The binder covered a largely helical surface of the RNA polymerase sigma factor RpoE from Myxococcota, where leucines and alanines lay among charged side chains and a loop near the C-terminus contributed a tryptophan. The starting design was a 67-residue minibinder with three helices.

Target sequence: MGNASALVCNLHSSPMTDARLEHHYRQHFAYVWKSARRLGVSEVDADDVVQEAFLVARDLLDAKSPADVRSFLFGVLYNVVRRHRRRLKSSRENTNAVDDLPDASAPGPTSSTDRREAVRLLERLLALLNDEQRAVFVLAEIEQKKLREIGQILGIPPNTAASRLRLARTKLAEAAHRIQAQEGWRSR

Starting binder sequence: MTNVERAMSAFLDALIYQYEPAPGEPGGLAGIIRAAKEAVRNDPSLTEDQKREVIATLDEMLDWVLN

Here is the predicted structure of the unmutated complex.
Amino acid sequence: MGNASALVCNLHSSPMTDARLEHHYRQHFAYVWKSARRLGVSEVDADDVVQEAFLVARDLLDAKSPADVRSFLFGVLYNVVRRHRRRLKSSRENTNAVDDLPDASAPGPTSSTDRREAVRLLERLLALLNDEQRAVFVLAEIEQKKLREIGQILGIPPNTAASRLRLARTKLAEAAHRIQAQEGWRSR
Amino acid sequence: MTNVERAMSAFLDALIYQYEPAPGEPGGLAGIIRAAKEAVRNDPSLTEDQKREVIATLDEMLDWVLN
Repeated sequence: MGNASALVCNLHSSPMTDARLEHHYRQHFAYVWKSARRLGVSEVDADDVVQEAFLVARDLLDAKSPADVRSFLFGVLYNVVRRHRRRLKSSRENTNAVDDLPDASAPGPTSSTDRREAVRLLERLLALLNDEQRAVFVLAEIEQKKLREIGQILGIPPNTAASRLRLARTKLAEAAHRIQAQEGWRSR
Repeated sequence: MTNVERAMSAFLDALIYQYEPAPGEPGGLAGIIRAAKEAVRNDPSLTEDQKREVIATLDEMLDWVLN
């Protein structure tokens, strides 16, 4: 039974509302799940966070069929992720719980063929950003949204989005220098 | 240096180039990865087999960004 079926089973709405929500879920689940991962949600938690995002969005998805459903869902997801982050932070402070970073599945000898390591570099770079910087960076640098769109999606002024994006880019450039130096990849 | 490490290094070089002088190149992370691919294509120190494998890794990164 897929996640779309489970979501429909959990809804308490009319048959027409259920069918429309199921359509949006099937069409956009992969996008929202990938976005949650990019926003720093662990693989273990991603399904629950995505399900919560669709439940929160339910009434507006039913009332609208906007061309920009994905941007709307991203904004809802961002708020759900921030709530999820607060819960994890509170849990860590109380119990020293495992953080949301994956345990190192350290490869054996450096394999020349494991391209997953290069994708993990992208994930590690995103993990250096705080939640606010990461959301703006993902929308700007991955989805290539303009600052006004980002402001609308996240509910922030465009100048705030610009400031967060500048800080994110600086942070990543500094990290790139450190990684290159630590690995000895650049010649001097 | 493995070909995966070459791809990561080429990407980080392109990221530094794009972000440090000023944000100027439109295209975001996809644009940065495409610039790294071009730098690899033009690198005379790499064999054609090395270029192919480095570009394949950069294409995996690009797929992550686009999909």

All structures and outcomes here came from a structural model, so they are plausible predictions that no experiment has checked. Each candidate was made from the template, meaning the best design so far, and compared with it. Changes always refer to binder residues.

## Candidate 1: Positions 5 and 20

Glu5 to Lys was paired with Glu20 to Met. In the first helix, Glu5 had rested against target Trp185, while Glu20, in the following loop, had touched target Ala173 and hydrogen-bonded to His177. The pair was strongly disfavored by the calculation. Lys5 still reached Trp185, but Met20 found no lasting partner. Methionine is a poor hydrogen-bond acceptor, so losing the histidine bond was a plausible cost, although the charge reversal at position 5 may also have mattered.

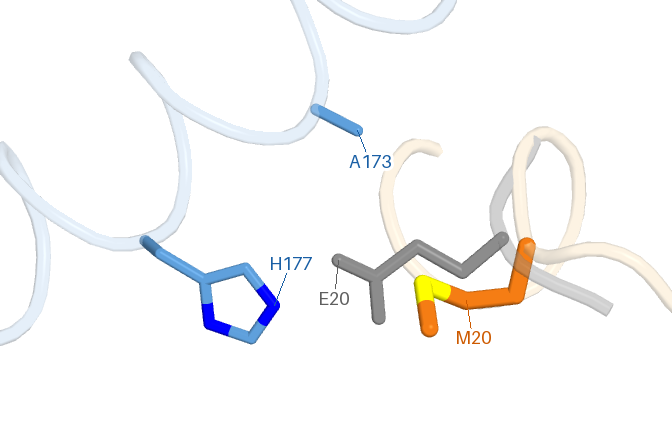
Glu20 to Met is shown near target Ala173 and His177, with the old side chain gray, the new one orange and target residues blue. Here and below, any dashes link polar atoms that lie close in one sampled model; only those that persist from model to model count as bonds in the text.

## Candidate 2: Position 4

Val4 to Leu enlarged a first-helix side chain that had lain against target Asp114 and Arg115. The predicted effect was negative. Leu4 kept Asp114 and traded Arg115 for target Glu117, Ala118 and Leu121. Meanwhile, binder Met8 lost Glu117, Leu12 lost Leu121, and Glu53 lost its salt bridge to Arg115. The larger side chain seems to have gained contacts at its neighbors' expense.

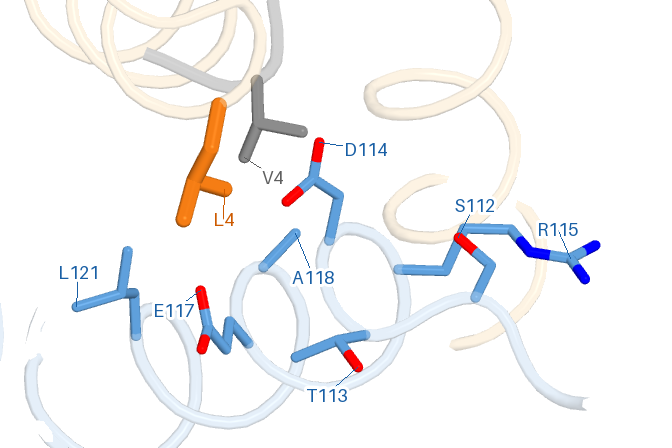
Val4 to Leu is shown with target Asp114, Arg115, Glu117, Ala118 and Leu121.

## Candidate 3: Positions 1 and 65

Met1 to Gln and Val65 to Lys altered opposite ends of the binder. Met1 had touched target Trp185, and the backbone of Val65, in the third helix, had hydrogen-bonded to target Arg38. Together they were expected to hurt badly. The model could not place this binder reliably, leaving no contacts to interpret. A lysine near target Lys34 and Arg38 might have been repelled, but neither change was tested alone.

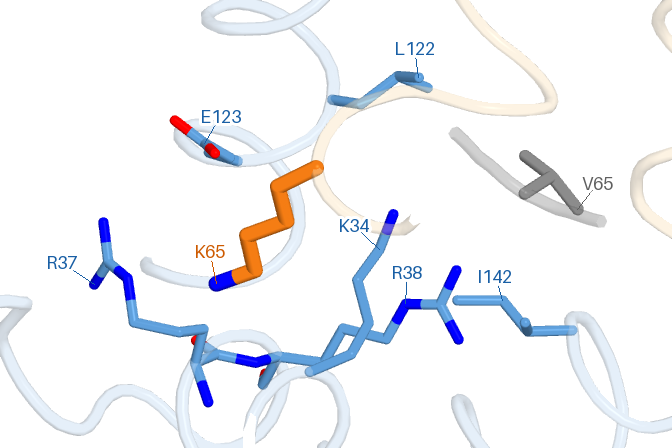
Val65 to Lys is shown near target Lys34 and Arg38, with the variant superimposed on the template's pose.

## Candidate 4: Position 8

Met8 to Arg put a charge in the first helix, where methionine had nestled among target Glu117, Ala118, Leu121 and Trp185. The calculation disfavored it by a wide margin. Of those partners, Arg8 kept only Leu121. It formed a salt bridge with target Glu183 but also approached the positive Arg124, and binder Ser9 lost a hydrogen bond to target Gln180. The new salt bridge apparently could not make up for the abandoned packing and nearby repulsion.

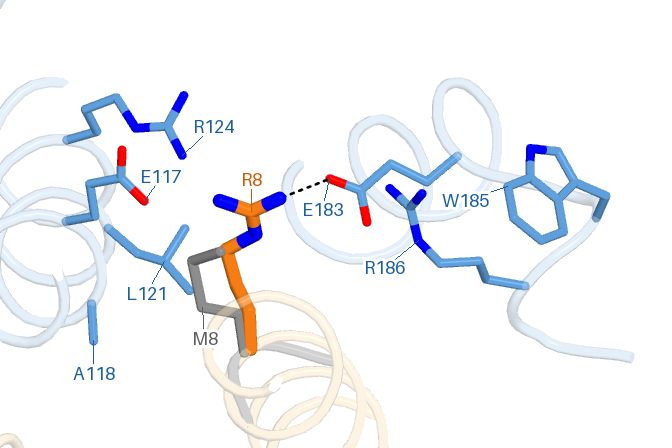
Met8 to Arg is shown with target Glu117, Ala118, Leu121, Arg124, Glu183 and Trp185.

## Candidate 5: Position 5

Glu5 to Asp shortened the side chain that had leaned on target Trp185 while preserving its charge. This was expected to hurt. Asp5 made no consistent contact with the target, suggesting that glutamate's extra methylene group had helped it reach the tryptophan.

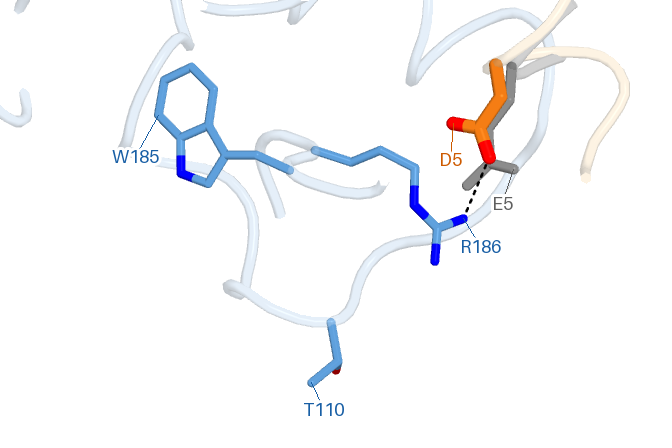
Glu5 to Asp is shown beside target Trp185 and Arg186.

## Candidate 6: Positions 1 and 5

Met1 to Leu and Glu5 to Gly replaced residues that had both touched target Trp185. Their predicted effect was negative. Leu1 preserved the contact, whereas Gly5 only grazed the ring. Binder Glu20 also lost its packing against target His177, and Thr57 its hydrogen bond to target Arg115. Glycine offers little surface and tends to loosen helices, making it a reasonable suspect, though the leucine's share was unknown.

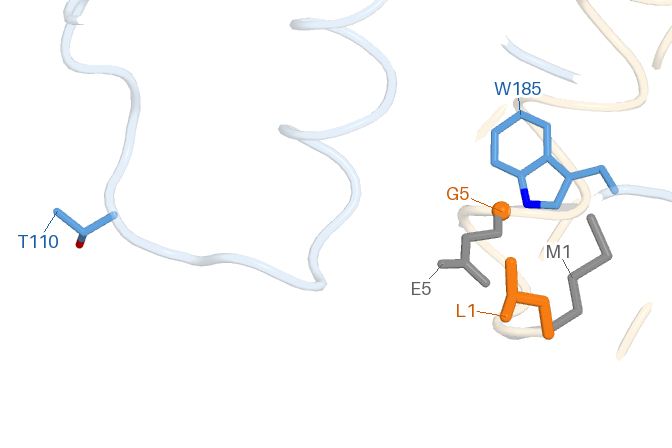
Met1 to Leu and Glu5 to Gly are shown with target Thr110 and Trp185.

## Candidate 7: Position 13

Asp13 to Pro replaced a first-helix residue that had hydrogen-bonded to target Gln180. The calculation disfavored the change. Pro13 scarcely met Gln180, and binder Met1 and Met8 both lost contacts, although Trp64 gained a hydrogen bond to target Glu123. Proline lacks both a polar side chain and the backbone hydrogen a helix needs, so it probably disturbed the helix as well as removing the bond.

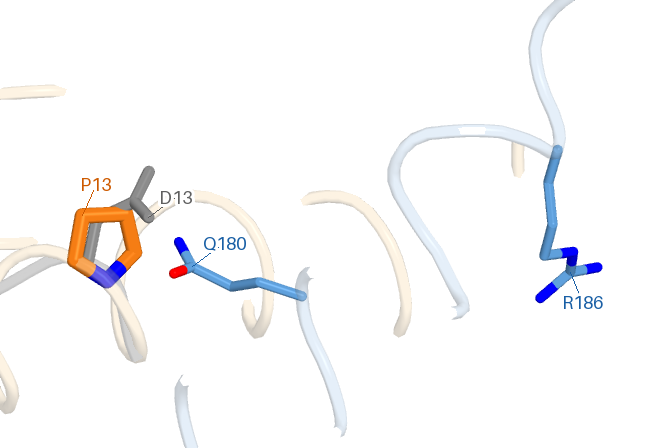
Asp13 to Pro is shown with target Gln180 and Arg186.

## Candidate 8: Positions 5 and 19

Glu5 to Asp returned, this time with Tyr19 to Met. Glu5 had touched target Trp185, and Tyr19, at the end of the first helix, had lain against target Phe137, Glu141 and Arg169, hydrogen-bonding to Glu141. The predicted effect was roughly neutral, so the template stayed.

Met19 retained that packing without the hydrogen bond, and binder Gln18 gained a backbone hydrogen bond to Arg169. Asp5 sat near the like-charged target Glu183. Since Asp5 alone had been disfavored, Met19 may have compensated, which suggested that the tyrosine's hydroxyl was dispensable here.

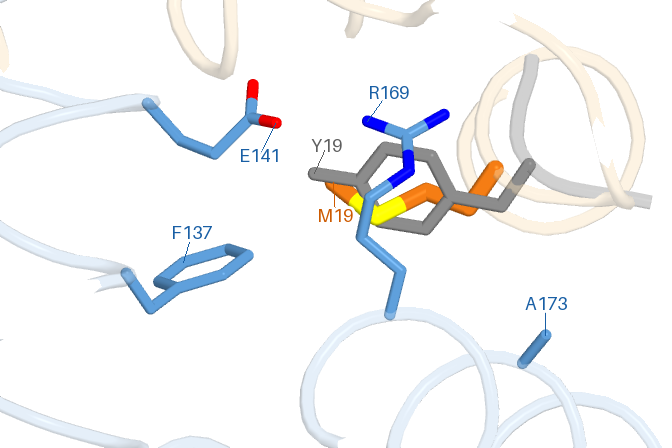
Tyr19 to Met is shown with target Phe137, Glu141 and Arg169.

## Candidate 9: Position 29

Leu29 to His changed a second-helix residue that had sat against target Phe137 and Ile142 and shared a backbone hydrogen bond with Glu141. The predicted effect was strongly negative. His29 hydrogen-bonded to the backbone of Ile142 and engaged target Gln144, but lost Phe137 and Glu141. The whole binder shifted, pulling its Met8 away from target Glu117, Ala118 and Trp185. A polar ring was probably a poor fit for this hydrophobic patch.

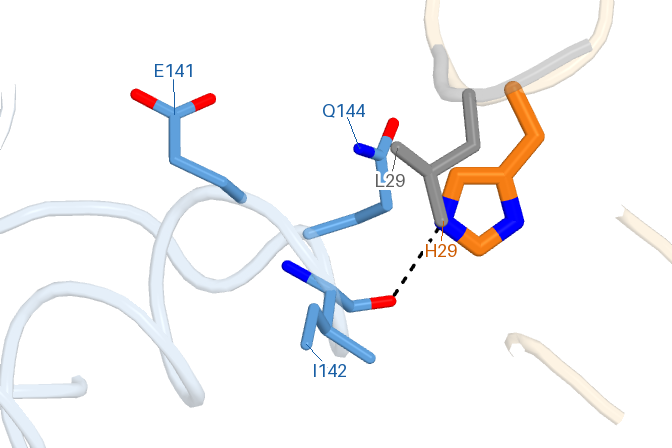
Leu29 to His is shown with target Glu141, Ile142 and Gln144, with the old binder superimposed on the new pose.

## Candidate 10: Position 4

Val4 to Ile added one carbon to the side chain that had touched target Asp114 and Arg115. This change was expected to hurt. Ile4 contacted Asp114 and Glu117, while binder Met8 lost target Glu117 and Ala118, and Ser9 lost its packing on target Trp185. As with leucine, extra bulk appeared to unsettle residues farther along the helix.

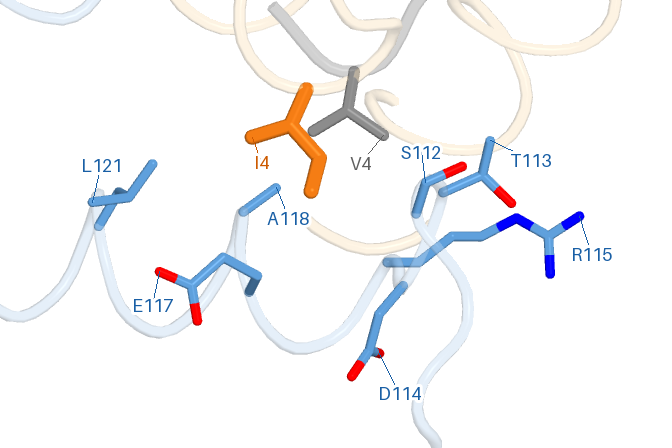
Val4 to Ile is shown with target Asp114, Arg115, Glu117 and Ala118.

## Candidate 11: Positions 11 and 12

Phe11 to Ile and Leu12 to Ala reduced adjacent side chains in the middle of the first helix. Phe11 had covered target Leu122 and Leu125, and Leu12 had fitted among target Leu121, Ala176, Ile179, Gln180 and Trp185. The calculation came down heavily against the pair. Ile11 had no stable contact, Ala12 reached only Ala176 and His177, and the binder moved on the target. Underfilling this hydrophobic surface was the likely cause, though the two contributions could not be separated.

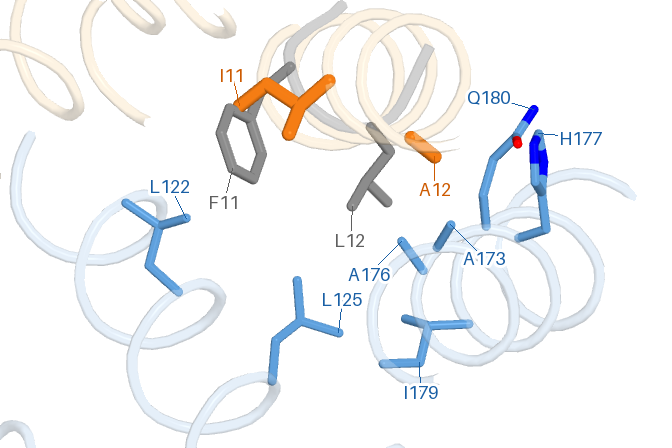
Phe11 to Ile and Leu12 to Ala are shown with target Leu122, Leu125, Ala176, His177, Ile179 and Gln180.

## Candidate 12: Position 9

Ser9 to Asp introduced a negative charge in the first helix, where serine had hydrogen-bonded to target Gln180 and touched Trp185. It was expected neither to help nor to hurt appreciably, and it was not kept. Asp9 preserved those contacts and added a salt bridge to target Arg186, while binder Glu5 paired with target Arg188. The contacts alone did not explain the lack of gain, although salt bridges often yield little when water competes for the charges.

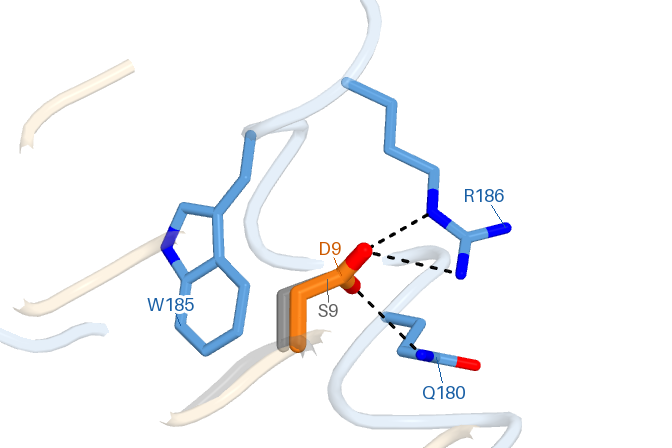
Ser9 to Asp is shown with target Gln180, Trp185 and Arg186.

## Candidate 13: Positions 9 and 25

Ser9 to Asn was combined with Glu25 to Ala. Ser9 had engaged target Gln180 and Trp185, whereas Glu25, in the loop after the first helix, had no regular partner on the target. The calculation favored this candidate, and both changes entered the template.

Asn9 kept a hydrogen bond to Gln180 and the contact with Trp185, and also bonded to the backbone of target Arg186. Binder Asp13 gained a bond to the backbone of target Arg188. Asparagine's amide can both donate and accept hydrogen bonds, which may have helped secure the target's tail. Ala25 made no lasting contact, but an indirect benefit from removing that charge remained possible.

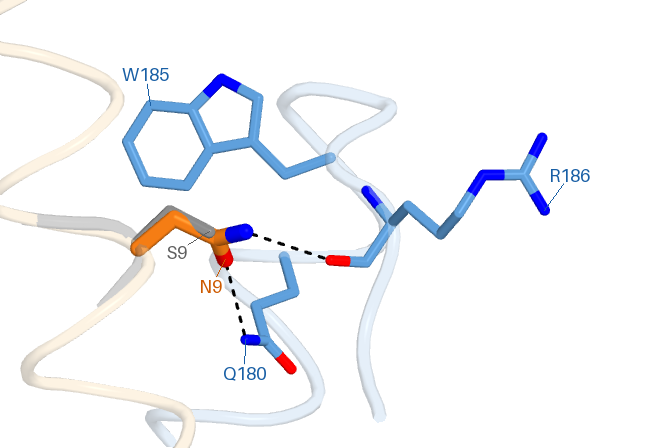
Ser9 to Asn is shown with target Gln180, Trp185 and Arg186.

## Candidate 14: Position 8

Met8 to Lys, made on the new template, replaced the methionine lying among target Glu117, Ala118, Leu121 and Trp185. The predicted effect was positive, and the change was carried forward. Lys8 lost Glu117 but stayed against Ala118, Leu121 and Trp185, with no salt bridge. Its slender chain apparently stood in for methionine where arginine had not, although arginine had been tried on the earlier template. The contacts did not reveal why lysine surpassed methionine.

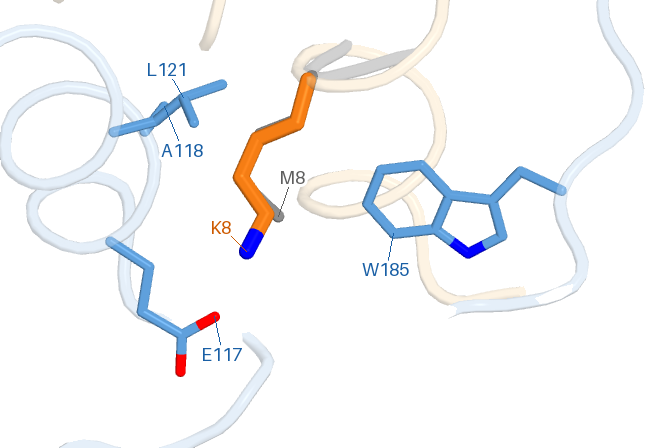
Met8 to Lys is shown with target Glu117, Ala118, Leu121 and Trp185.

## Candidate 15: Positions 16 and 42

Ile16 to Lys was paired with Asn42 to Lys. Ile16, in the first helix, had rested on target Ala176 and His177, while Asn42, in the second, had no persistent target contact. The pair was expected to hurt, and the template stood. Lys16 retained both partners and added a hydrogen bond to target Gln180, and Lys42 remained unengaged. These contacts offered no clear explanation. Partly burying a charge at position 16 may have been costly, but either change could have been responsible.

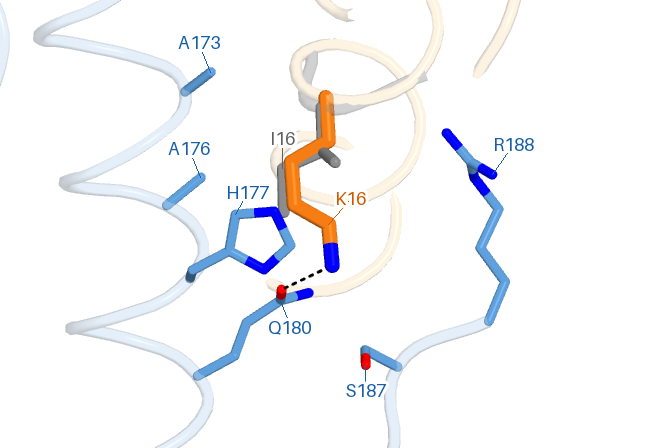
Ile16 to Lys is shown with target Ala176, His177 and Gln180.

## The final design

Candidate 14 was the best overall, carrying Met8 to Lys, Ser9 to Asn and Glu25 to Ala. The calculation strongly favored it over the starting design and placed its interface with confidence.

Final binder sequence: MTNVERAKNAFLDALIYQYEPAPGAPGGLAGIIRAAKEAVRNDPSLTEDQKREVIATLDEMLDWVLN

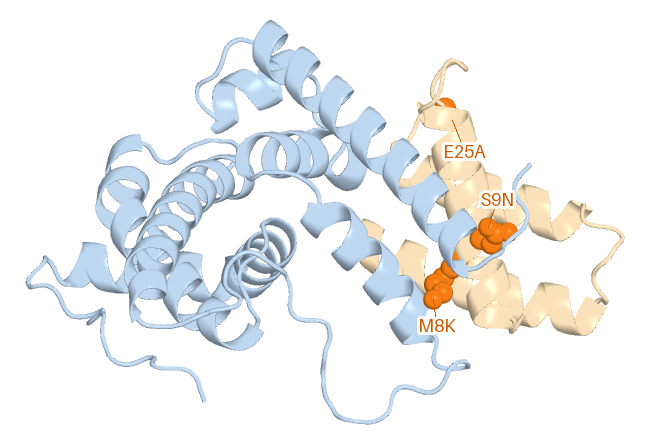
The whole final complex is shown with the target pale blue, the binder pale orange and side chains that differ from the start as orange spheres.

## What this target wants

The predictions favored substantial hydrophobic side chains at the center of the interface: binder Phe11 and Leu12 against the target's leucine-rich surface, and Leu29 against target Phe137 and Ile142. Position 19 appeared to accept tyrosine or methionine. In the third helix, binder Met61 and Trp64 covered target Leu122 and its neighbors, and Glu53 paired with target Arg115, though none of these was varied.

Around that center, the best model had a compact valine at binder position 4, glutamate at 5 reaching target Trp185, and a long, slender lysine at 8. Polar Asn9 and Asp13 bonded to target Gln180 and the backbone of the tail, while Glu20 bonded to target His177.

The predictions argued against extra bulk at position 4, arginine at 8, proline at 13 and histidine at 29, and against shrinking 11 and 12 together. Paired changes also cast doubt on glycine at 5, methionine at 20 and lysine at 16 or 65. Overall, they favored adding polar contacts only where the existing packing survived.